# Mutating an antibody Fv against a gammaproteobacterial AMP-binding enzyme

Target sequence, possibly a single domain of the enzyme: KIRGFRIELGEIEEQLATCKGVSDAVVIAREEESGDKRLVAYVTPQSGVTLTPSQLREQLSVRLMESMLPSAFVILDAFPLSANGKLDRKAL

Starting Fv: VH: EVQLVESGGNLVQPGGSLRLSCEVSGFNISNYRMSWVRQAPGQGLEWLSIIKISDSTYYAESVKDRFTISRPDSKNTLYLQMNSLRAEDTGTYFCARVASGGVSSADVWGQGTTVTVSS VL: DIQMTQSPSSLSASVGDRVTITCQASQDISDLLNWYQQKPGKAPKLLIYGADTLHTGVSSKFSGSGSGTHFTLTISSLQPEDIATYYCQQGYGLPKSFGGGTKVEIK

Folding the sequences together gives this model.
Amino acid sequence: KIRGFRIELGEIEEQLATCKGVSDAVVIAREEESGDKRLVAYVTPQSGVTLTPSQLREQLSVRLMESMLPSAFVILDAFPLSANGKLDRKAL
Amino acid sequence: EVQLVESGGNLVQPGGSLRLSCEVSGFNISNYRMSWVRQAPGQGLEWLSIIKISDSTYYAESVKDRFTISRPDSKNTLYLQMNSLRAEDTGTYFCARVASGGVSSADVWGQGTTVTVSS
Amino acid sequence: DIQMTQSPSSLSASVGDRVTITCQASQDISDLLNWYQQKPGKAPKLLIYGADTLHTGVSSKFSGSGSGTHFTLTISSLQPEDIATYYCQQGYGLPKSFGGGTKVEIK
């Protein structure tokens, strides 16, 4: 759980997927040395689209409570895949 | 041509298990979100589960902890593992492809496979 | 969960009639609403996505409108091949709930 709330990462990912220009999204909860957890969103754009973190945060802020907003947004051309074709979470 | 073909539906006793398959052709299953939807006899559609490109999954409360959606590497096939089956799980099970982008509509459907849970 | 309420649950109309089906969401879902047609014994088929956008290959006799919580599907001239059950589905949240369906028949 993050910031004292139970947060479903898949729901945040789905809301990101509804953002204009987004193809898909992965949200990871990372634990910092302080013991606090932060949400990092990894997002791929639709073909021919340029996305920025500020555009994504703006769109999400209309739909999500502040406690559910990712702390950071990372825009990738494609998600890294393992040899088996699955998402390589370690490479993120 | 894009096609989804479900299989594995059968008669099973309450408490039993069953694995449904959805064989995909015409596209790479890893590039799309995929979903399962069921329909009890004479009833409406019930959304069950989704697996995302990230392999993150979500389940409707009615099947959470009993059903598992998956798509193992190199088979281009979606699965639904169903455990602890109940009479109310009886119905036709459809797999569906979820359209890319922000609409989340199911743009391709299989023909369905029928599961009957009965003593 | 977001509840989707369709009305009517069934209707009968004459060939050539304009038919309107409504769908209401328990919360604002913007324009993230999809419509499906399911003919007897068949899988569902996507008709409309994003409330008002016709899916590729679907007849223009179908149209959709609405935003927020109230949505409609219109069949401009009902024909025998349109006998089916029609479902709305919200694309806003998880689970992606469907409405209860509207069965359309011809008198």

The site includes a helix bearing target Glu11, Glu13, Glu14 and Thr18, a strand from Ser23 to Val26, and a loop with Leu81, Gly85 and Lys86. All structures and outcomes here are predictions, with no affinity measurements behind them.

Binder residues are labelled VH or VL, and unlabelled residues belong to the target. Numbering is sequential within each chain. Each design is built on and compared with the reference, the best design so far.

## VH R33Y, S56E; VL Y92I, L94A

Q: How do these four mutations affect the starting Fv?

A: They are expected to hurt, and are dropped. Originally, VH Arg33 forms a salt bridge with Glu14, VL Leu94 lies against Glu11 and Glu14, and the VL Tyr92 backbone hydrogen-bonds to Gln15. The mutant has no reliable pose. Removing a positive charge while adding a negative one near Glu13 plausibly suits this acidic helix poorly.

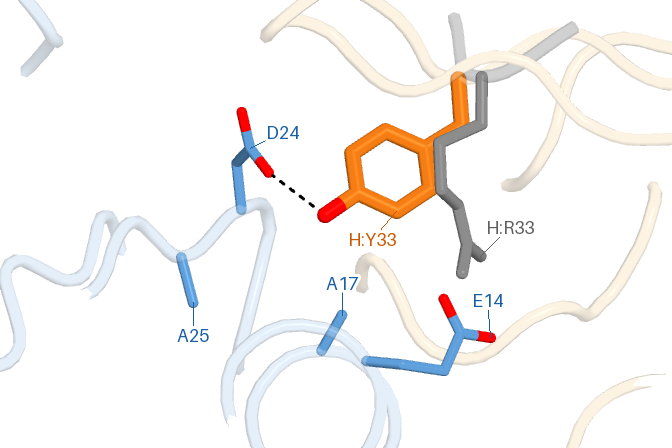
VH R33Y near Glu14 and Asp24, with the old side chain gray, the new one orange and target residues blue. Here and below, any dashes link polar atoms that lie close in one sampled model; the text goes by what most predictions agree on, which may be fewer bonds.

## VH I50K, I53N

Q: What happens when two CDR-H2 isoleucines become polar?

A: The pair is predicted to be damaging, so the reference stands. VH Ile53 rests against Asp24, and VH Ile50 grazes Glu14. The mutant cannot be placed confidently. Lost nonpolar packing or a partly buried lysine could be responsible.

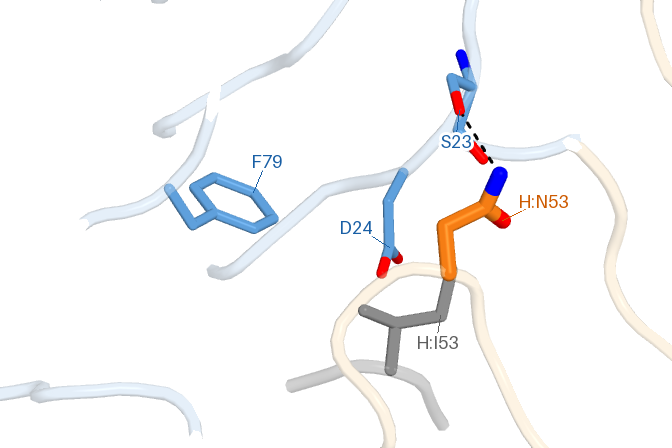
VH I53N beside Ser23, Asp24 and Phe79.

## VH I50R, S54F; VL Y92S, G93S

Q: How do larger CDR-H2 residues combine with serines in CDR-L3?

A: They are expected to hurt, and none is kept. The reference sets small VH Ser54 against Val26, with VL Tyr92 and VL Gly93 at Gln15. Phenylalanine and arginine may crowd the interface, but the new pose is too uncertain to tell.

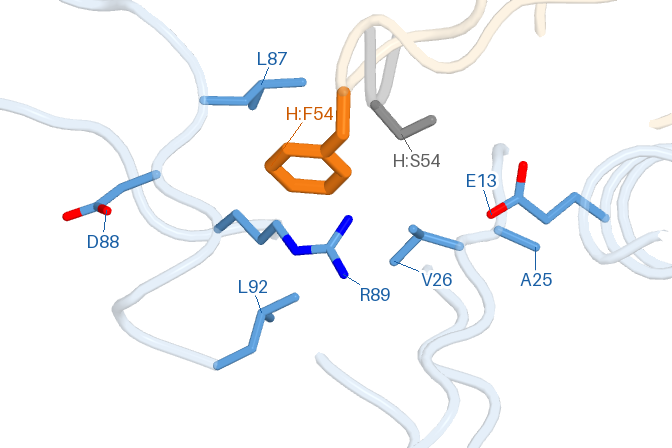
VH S54F among Glu13, Val26, Leu87 and Arg89.

## VH N31T; VL G91T

Q: What do threonines in CDR-H1 and CDR-L3 do?

A: They are predicted to be highly advantageous, giving a new reference. VH Asn31 has no steady contact, whereas VH Thr31 brushes Leu81 and Gly85. VL residue 91 only skims Thr18 before and after. These contacts do not explain so large a gain. The branched threonines may steady their loops, though neither is tested alone.

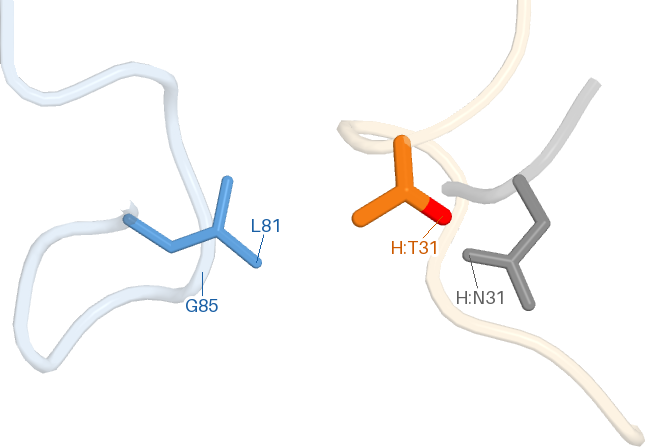
VH N31T beside Leu81 and Gly85.

## VH S54R, S56G; VL T91N, Y92D

Q: How does this reworking of CDR-H2 and CDR-L3 fare?

A: It is expected to hurt badly and is discarded. In the reference, VH Ser54 hydrogen-bonds to Glu13 and Arg89, and VL Tyr92 leans on Arg63. No dependable pose emerges for the mutant. The new arginine may be repelled by Arg89, and the design also gives up an aromatic ring and VL Thr91.

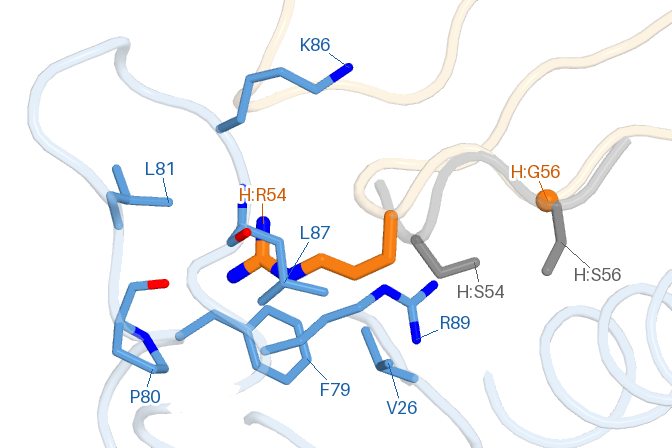
VH S54R and S56G laid onto the reference pose, near Val26, Lys86 and Arg89.

## VH R33Y, D55S

Q: What happens when VH R33Y is paired with a CDR-H2 serine?

A: The design is predicted to be severely damaging and is dropped. VH Asp55 has no steady contact, while VH Arg33 packs and pairs with Glu14. The mutant's placement is uncertain. Both designs containing VH R33Y suffer, which implicates the salt bridge without isolating it.

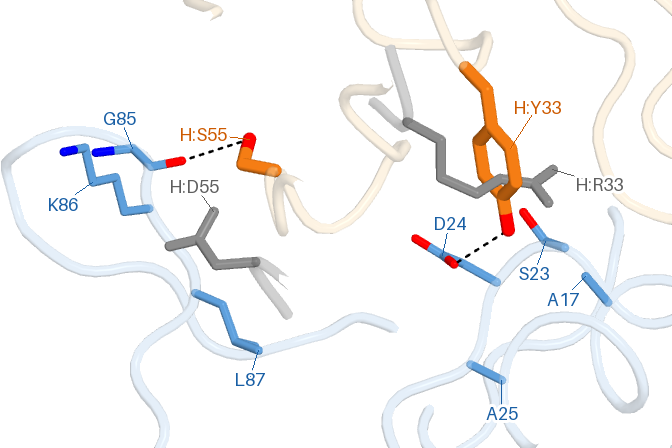
VH R33Y and D55S with Ala17, Asp24 and Lys86.

## VH N28Y, S30E, I50R; VL L94H

Q: What comes of adding rings and charges across three loops?

A: This is expected to hurt greatly, leaving the reference unchanged. VH Ser30 lies against Lys86, VH Asn28 grazes Gly85, and VL Leu94 covers Glu11 and Glu14. Although the new charges look complementary to the target, no convincing pose results. Every design so far with a long cation at VH 50 fares worse, possibly for lack of room.

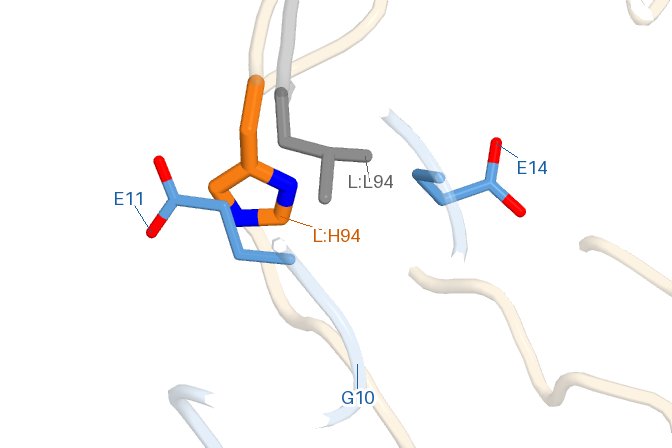
VL L94H laid onto the reference pose, beside Gly10, Glu11 and Glu14.

## VL K96R

Q: What does exchanging one positive residue for another in CDR-L3 do?

A: It is predicted to be very damaging, so lysine stays. VL Lys96 forms a salt bridge with Glu14, while the arginine design has no trustworthy pose. Charge alone seems insufficient, and arginine's longer reach and different bonding geometry may fit poorly here.

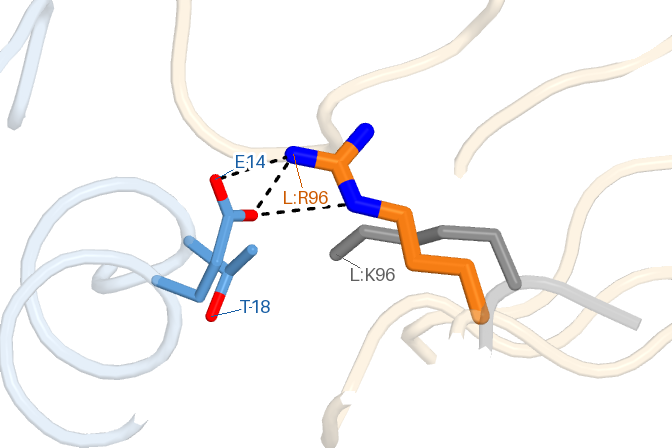
VL K96R near Glu14 and Thr18.

## VH S30A, I50V

Q: What follows from trimming a hydroxyl in CDR-H1 and a methyl in CDR-H2?

A: The pair is expected to hurt and is set aside. VH Ala30 still meets Lys86, and VH Val50 still skims Glu14, so the contacts leave the loss unexplained.

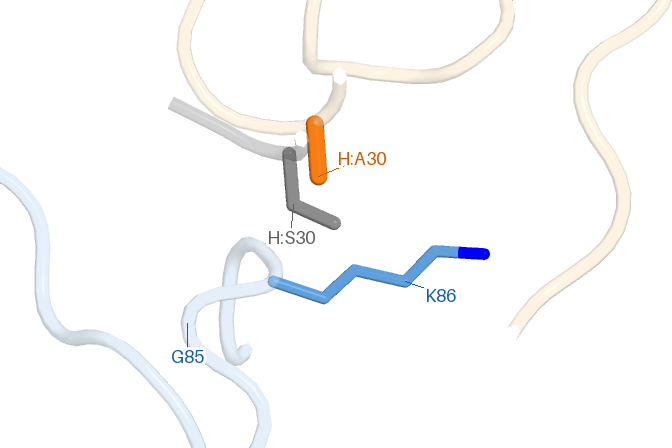
VH S30A beside Gly85 and Lys86.

## VH S100R

Q: How does arginine fare at this CDR-H3 position?

A: It is predicted to be strongly damaging and is not kept. VH Ser100 only brushes Ser23, yet the mutant cannot be placed reliably. A lightly contacting position may still lack space for a long, charged side chain.

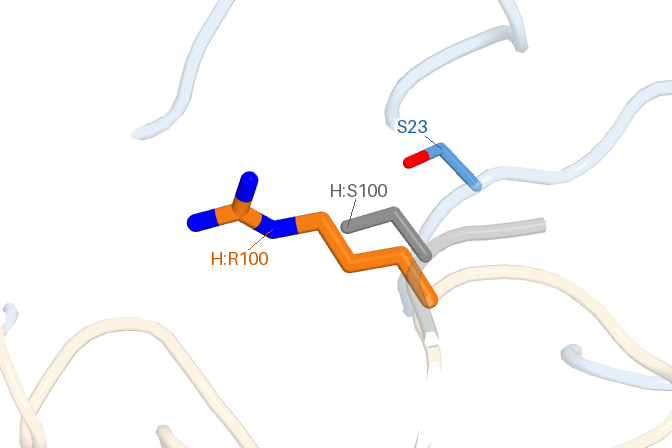
VH S100R near Ser23.

## VH S56H

Q: What does histidine do at this CDR-H2 position?

A: It is expected to help greatly and joins the reference. VH Ser56 merely grazes the helix, but VH His56 packs against Leu9 and Glu13 and hydrogen-bonds to Glu13 and Arg89. Nearby, VH Lys52 trades its bond to the Gly10 backbone for a Glu13 salt bridge, VH Tyr58 reaches Glu8, and VH Ile53 loses its Asp24 packing. Imidazole probably suits this spot because it fills space while both donating and accepting hydrogen bonds.

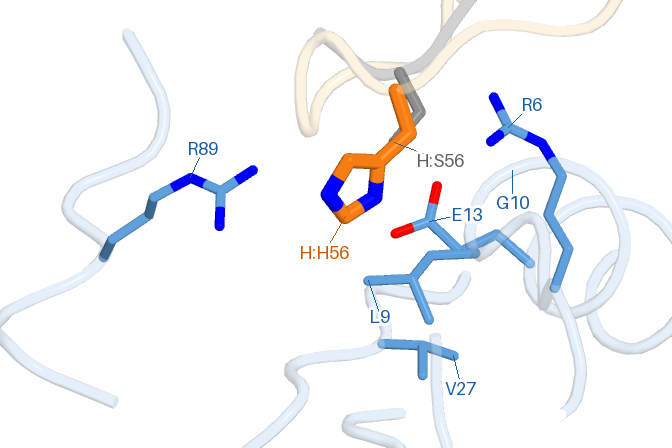
VH S56H among Leu9, Gly10, Glu13 and Arg89.

## VH K52L, Y58L, V103R; VL K96Y

Q: What happens when two lysines go, a tyrosine shrinks and CDR-H3 gains arginine?

A: The combination is predicted to be advantageous, and all four mutations carry forward. The lysine salt bridges disappear. Instead, VH Leu52 and VH Leu58 cover Gly10 and Glu14, and VL Tyr96 hydrogen-bonds to Glu14. Where VH Val103 has no steady contact, VH Arg103 bonds to the Thr18 backbone and lies along Cys19 and Lys20. With VH Arg33 still pairing with Glu14, shape may matter more than extra charge, though no single mutation can be credited.

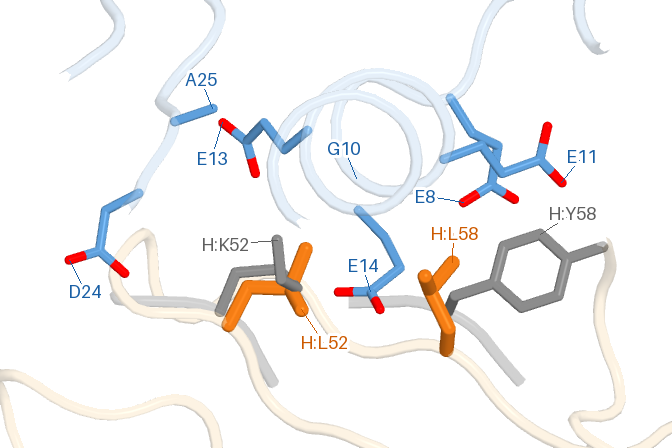
VH K52L and Y58L with Gly10, Glu11, Glu13 and Glu14.

## VH S54Y, L58I, G101T; VL L32N

Q: How do these mutations in CDR-H2, CDR-H3 and CDR-L1 add up?

A: They are expected to hurt substantially and are dropped. VH Tyr54 gains packing with Val26, Ile28, Leu87 and Arg89 but loses serine's hydrogen bond to Glu13. VH Ile58 only grazes the helix, VL Asn32 trades Thr18 packing for a bond to Arg63, and VH Thr101 keeps the backbone bond to Gln46. A looser hold on the helix apparently outweighs the new contacts.

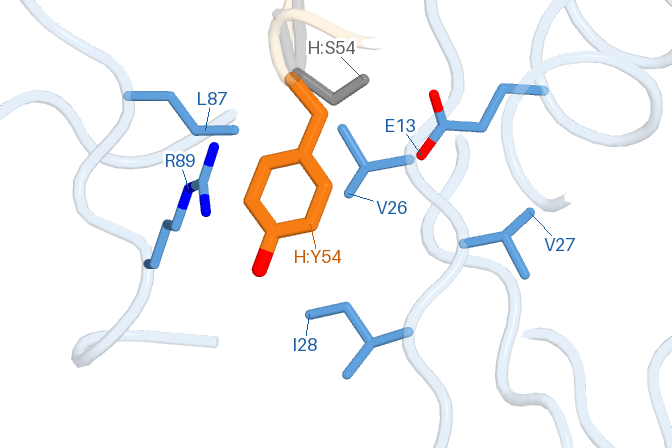
VH S54Y among Glu13, Val26, Ile28, Leu87 and Arg89.

## VH S104G

Q: What does removing this CDR-H3 side chain do?

A: It is predicted to be tolerated, with little change, and the reference keeps serine. VH Ser104 hydrogen-bonds to Glu14 and Thr18, whereas glycine just brushes Thr18. Those bonds may add little over the bonds to water that they replace.

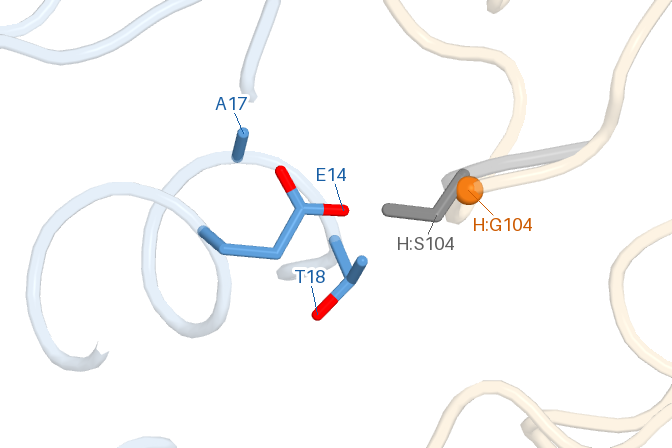
VH S104G near Glu14, Ala17 and Thr18.

## VH N28E, G101T; VL D31L, Y92Q

Q: What results from one mutation in each of four loops?

A: The design is expected to hurt and is not adopted. VH Glu28 loses asparagine's bond to the Gly85 backbone, and VL Gln92 shifts its backbone bond from Arg63 to Gln15. VH Thr101 adds packing against Gln46, while VL residue 31 stays out of contact. Packing at Leu81 and Cys19 also fades, suggesting accumulated losses around the rim.

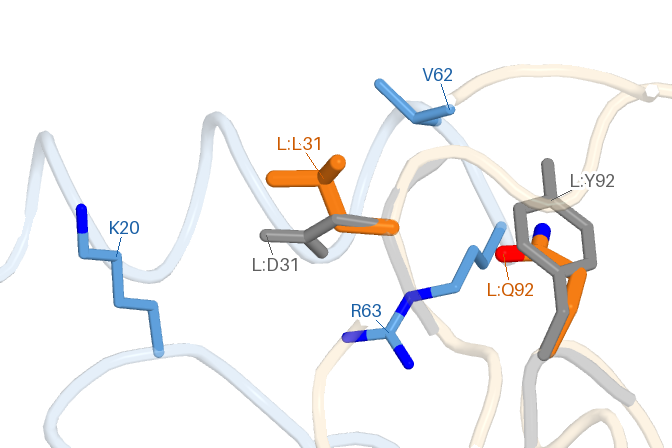
VL Y92Q and D31L with Lys20, Val62 and Arg63.

## VH N28Q; VL Y96N

Q: How do these amides fare in CDR-H1 and CDR-L3?

A: They are predicted to be tolerated without a gain, so the reference stands. VH Gln28 loses the Gly85 bond, but VH Ser30 picks it up, perhaps compensating. VL Asn96 only grazes Glu14, suggesting that tyrosine's bond and packing there are dispensable.

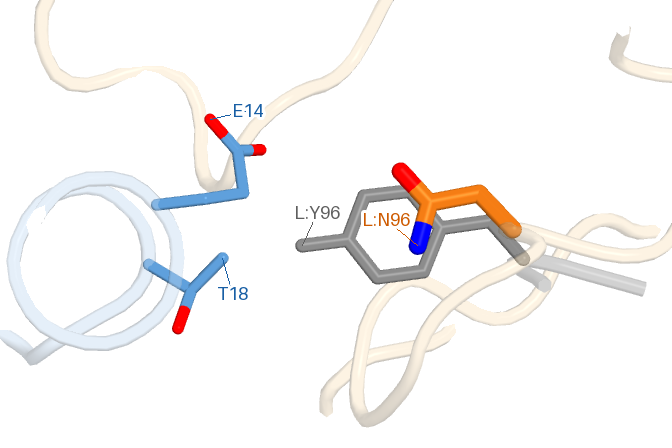
VL Y96N near Glu14 and Thr18.

## VH N31T, K52L, S56H, Y58L, V103R; VL G91T, K96Y

The best design overall carries these seven mutations. Its interface is confidently modelled, and it is predicted to be far better than the start.

Final Fv: VH: EVQLVESGGNLVQPGGSLRLSCEVSGFNISTYRMSWVRQAPGQGLEWLSIILISDHTLYAESVKDRFTISRPDSKNTLYLQMNSLRAEDTGTYFCARVASGGRSSADVWGQGTTVTVSS VL: DIQMTQSPSSLSASVGDRVTITCQASQDISDLLNWYQQKPGKAPKLLIYGADTLHTGVSSKFSGSGSGTHFTLTISSLQPEDIATYYCQQTYGLPYSFGGGTKVEIK

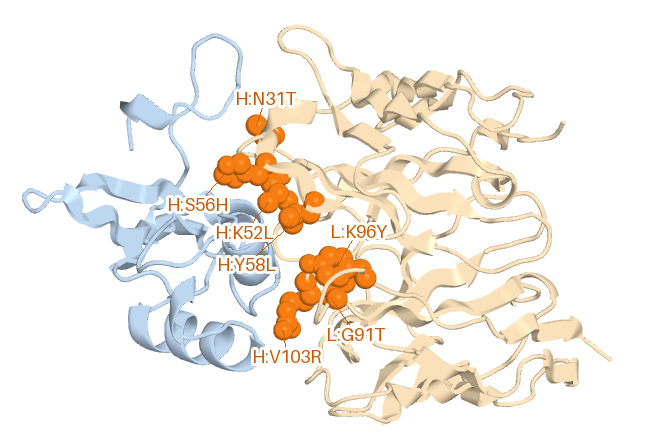
The final complex, with the target pale blue, the binder pale orange and side chains that differ from the start as orange spheres.

The predictions favor a close fit to the acidic helix. That means arginine at VH 33 for Glu14, a small hydroxyl at VH 54 for Glu13, and histidine at VH 56, the only gain shown by a lone mutation. Leucines at VH 52 and VH 58 and arginine at VH 103 are favored within a group, as are the threonines at VH 31 and VL 91. Nonpolar side chains complete the modelled interface: VH Ile53 against Val26 and Phe79, and VL Leu32 against Thr18. VH Asp55 and VH Asp73 pair with Lys86.

VH 104 tolerates glycine, and VL 96 appears to accept tyrosine or asparagine. The predictions disfavor arginine at VL 96 or VH 100. Less certainly, because these mutations come with others, they disfavor cations at VH 50, bulk at VH 54, and replacing VH Arg33 or VL Tyr92.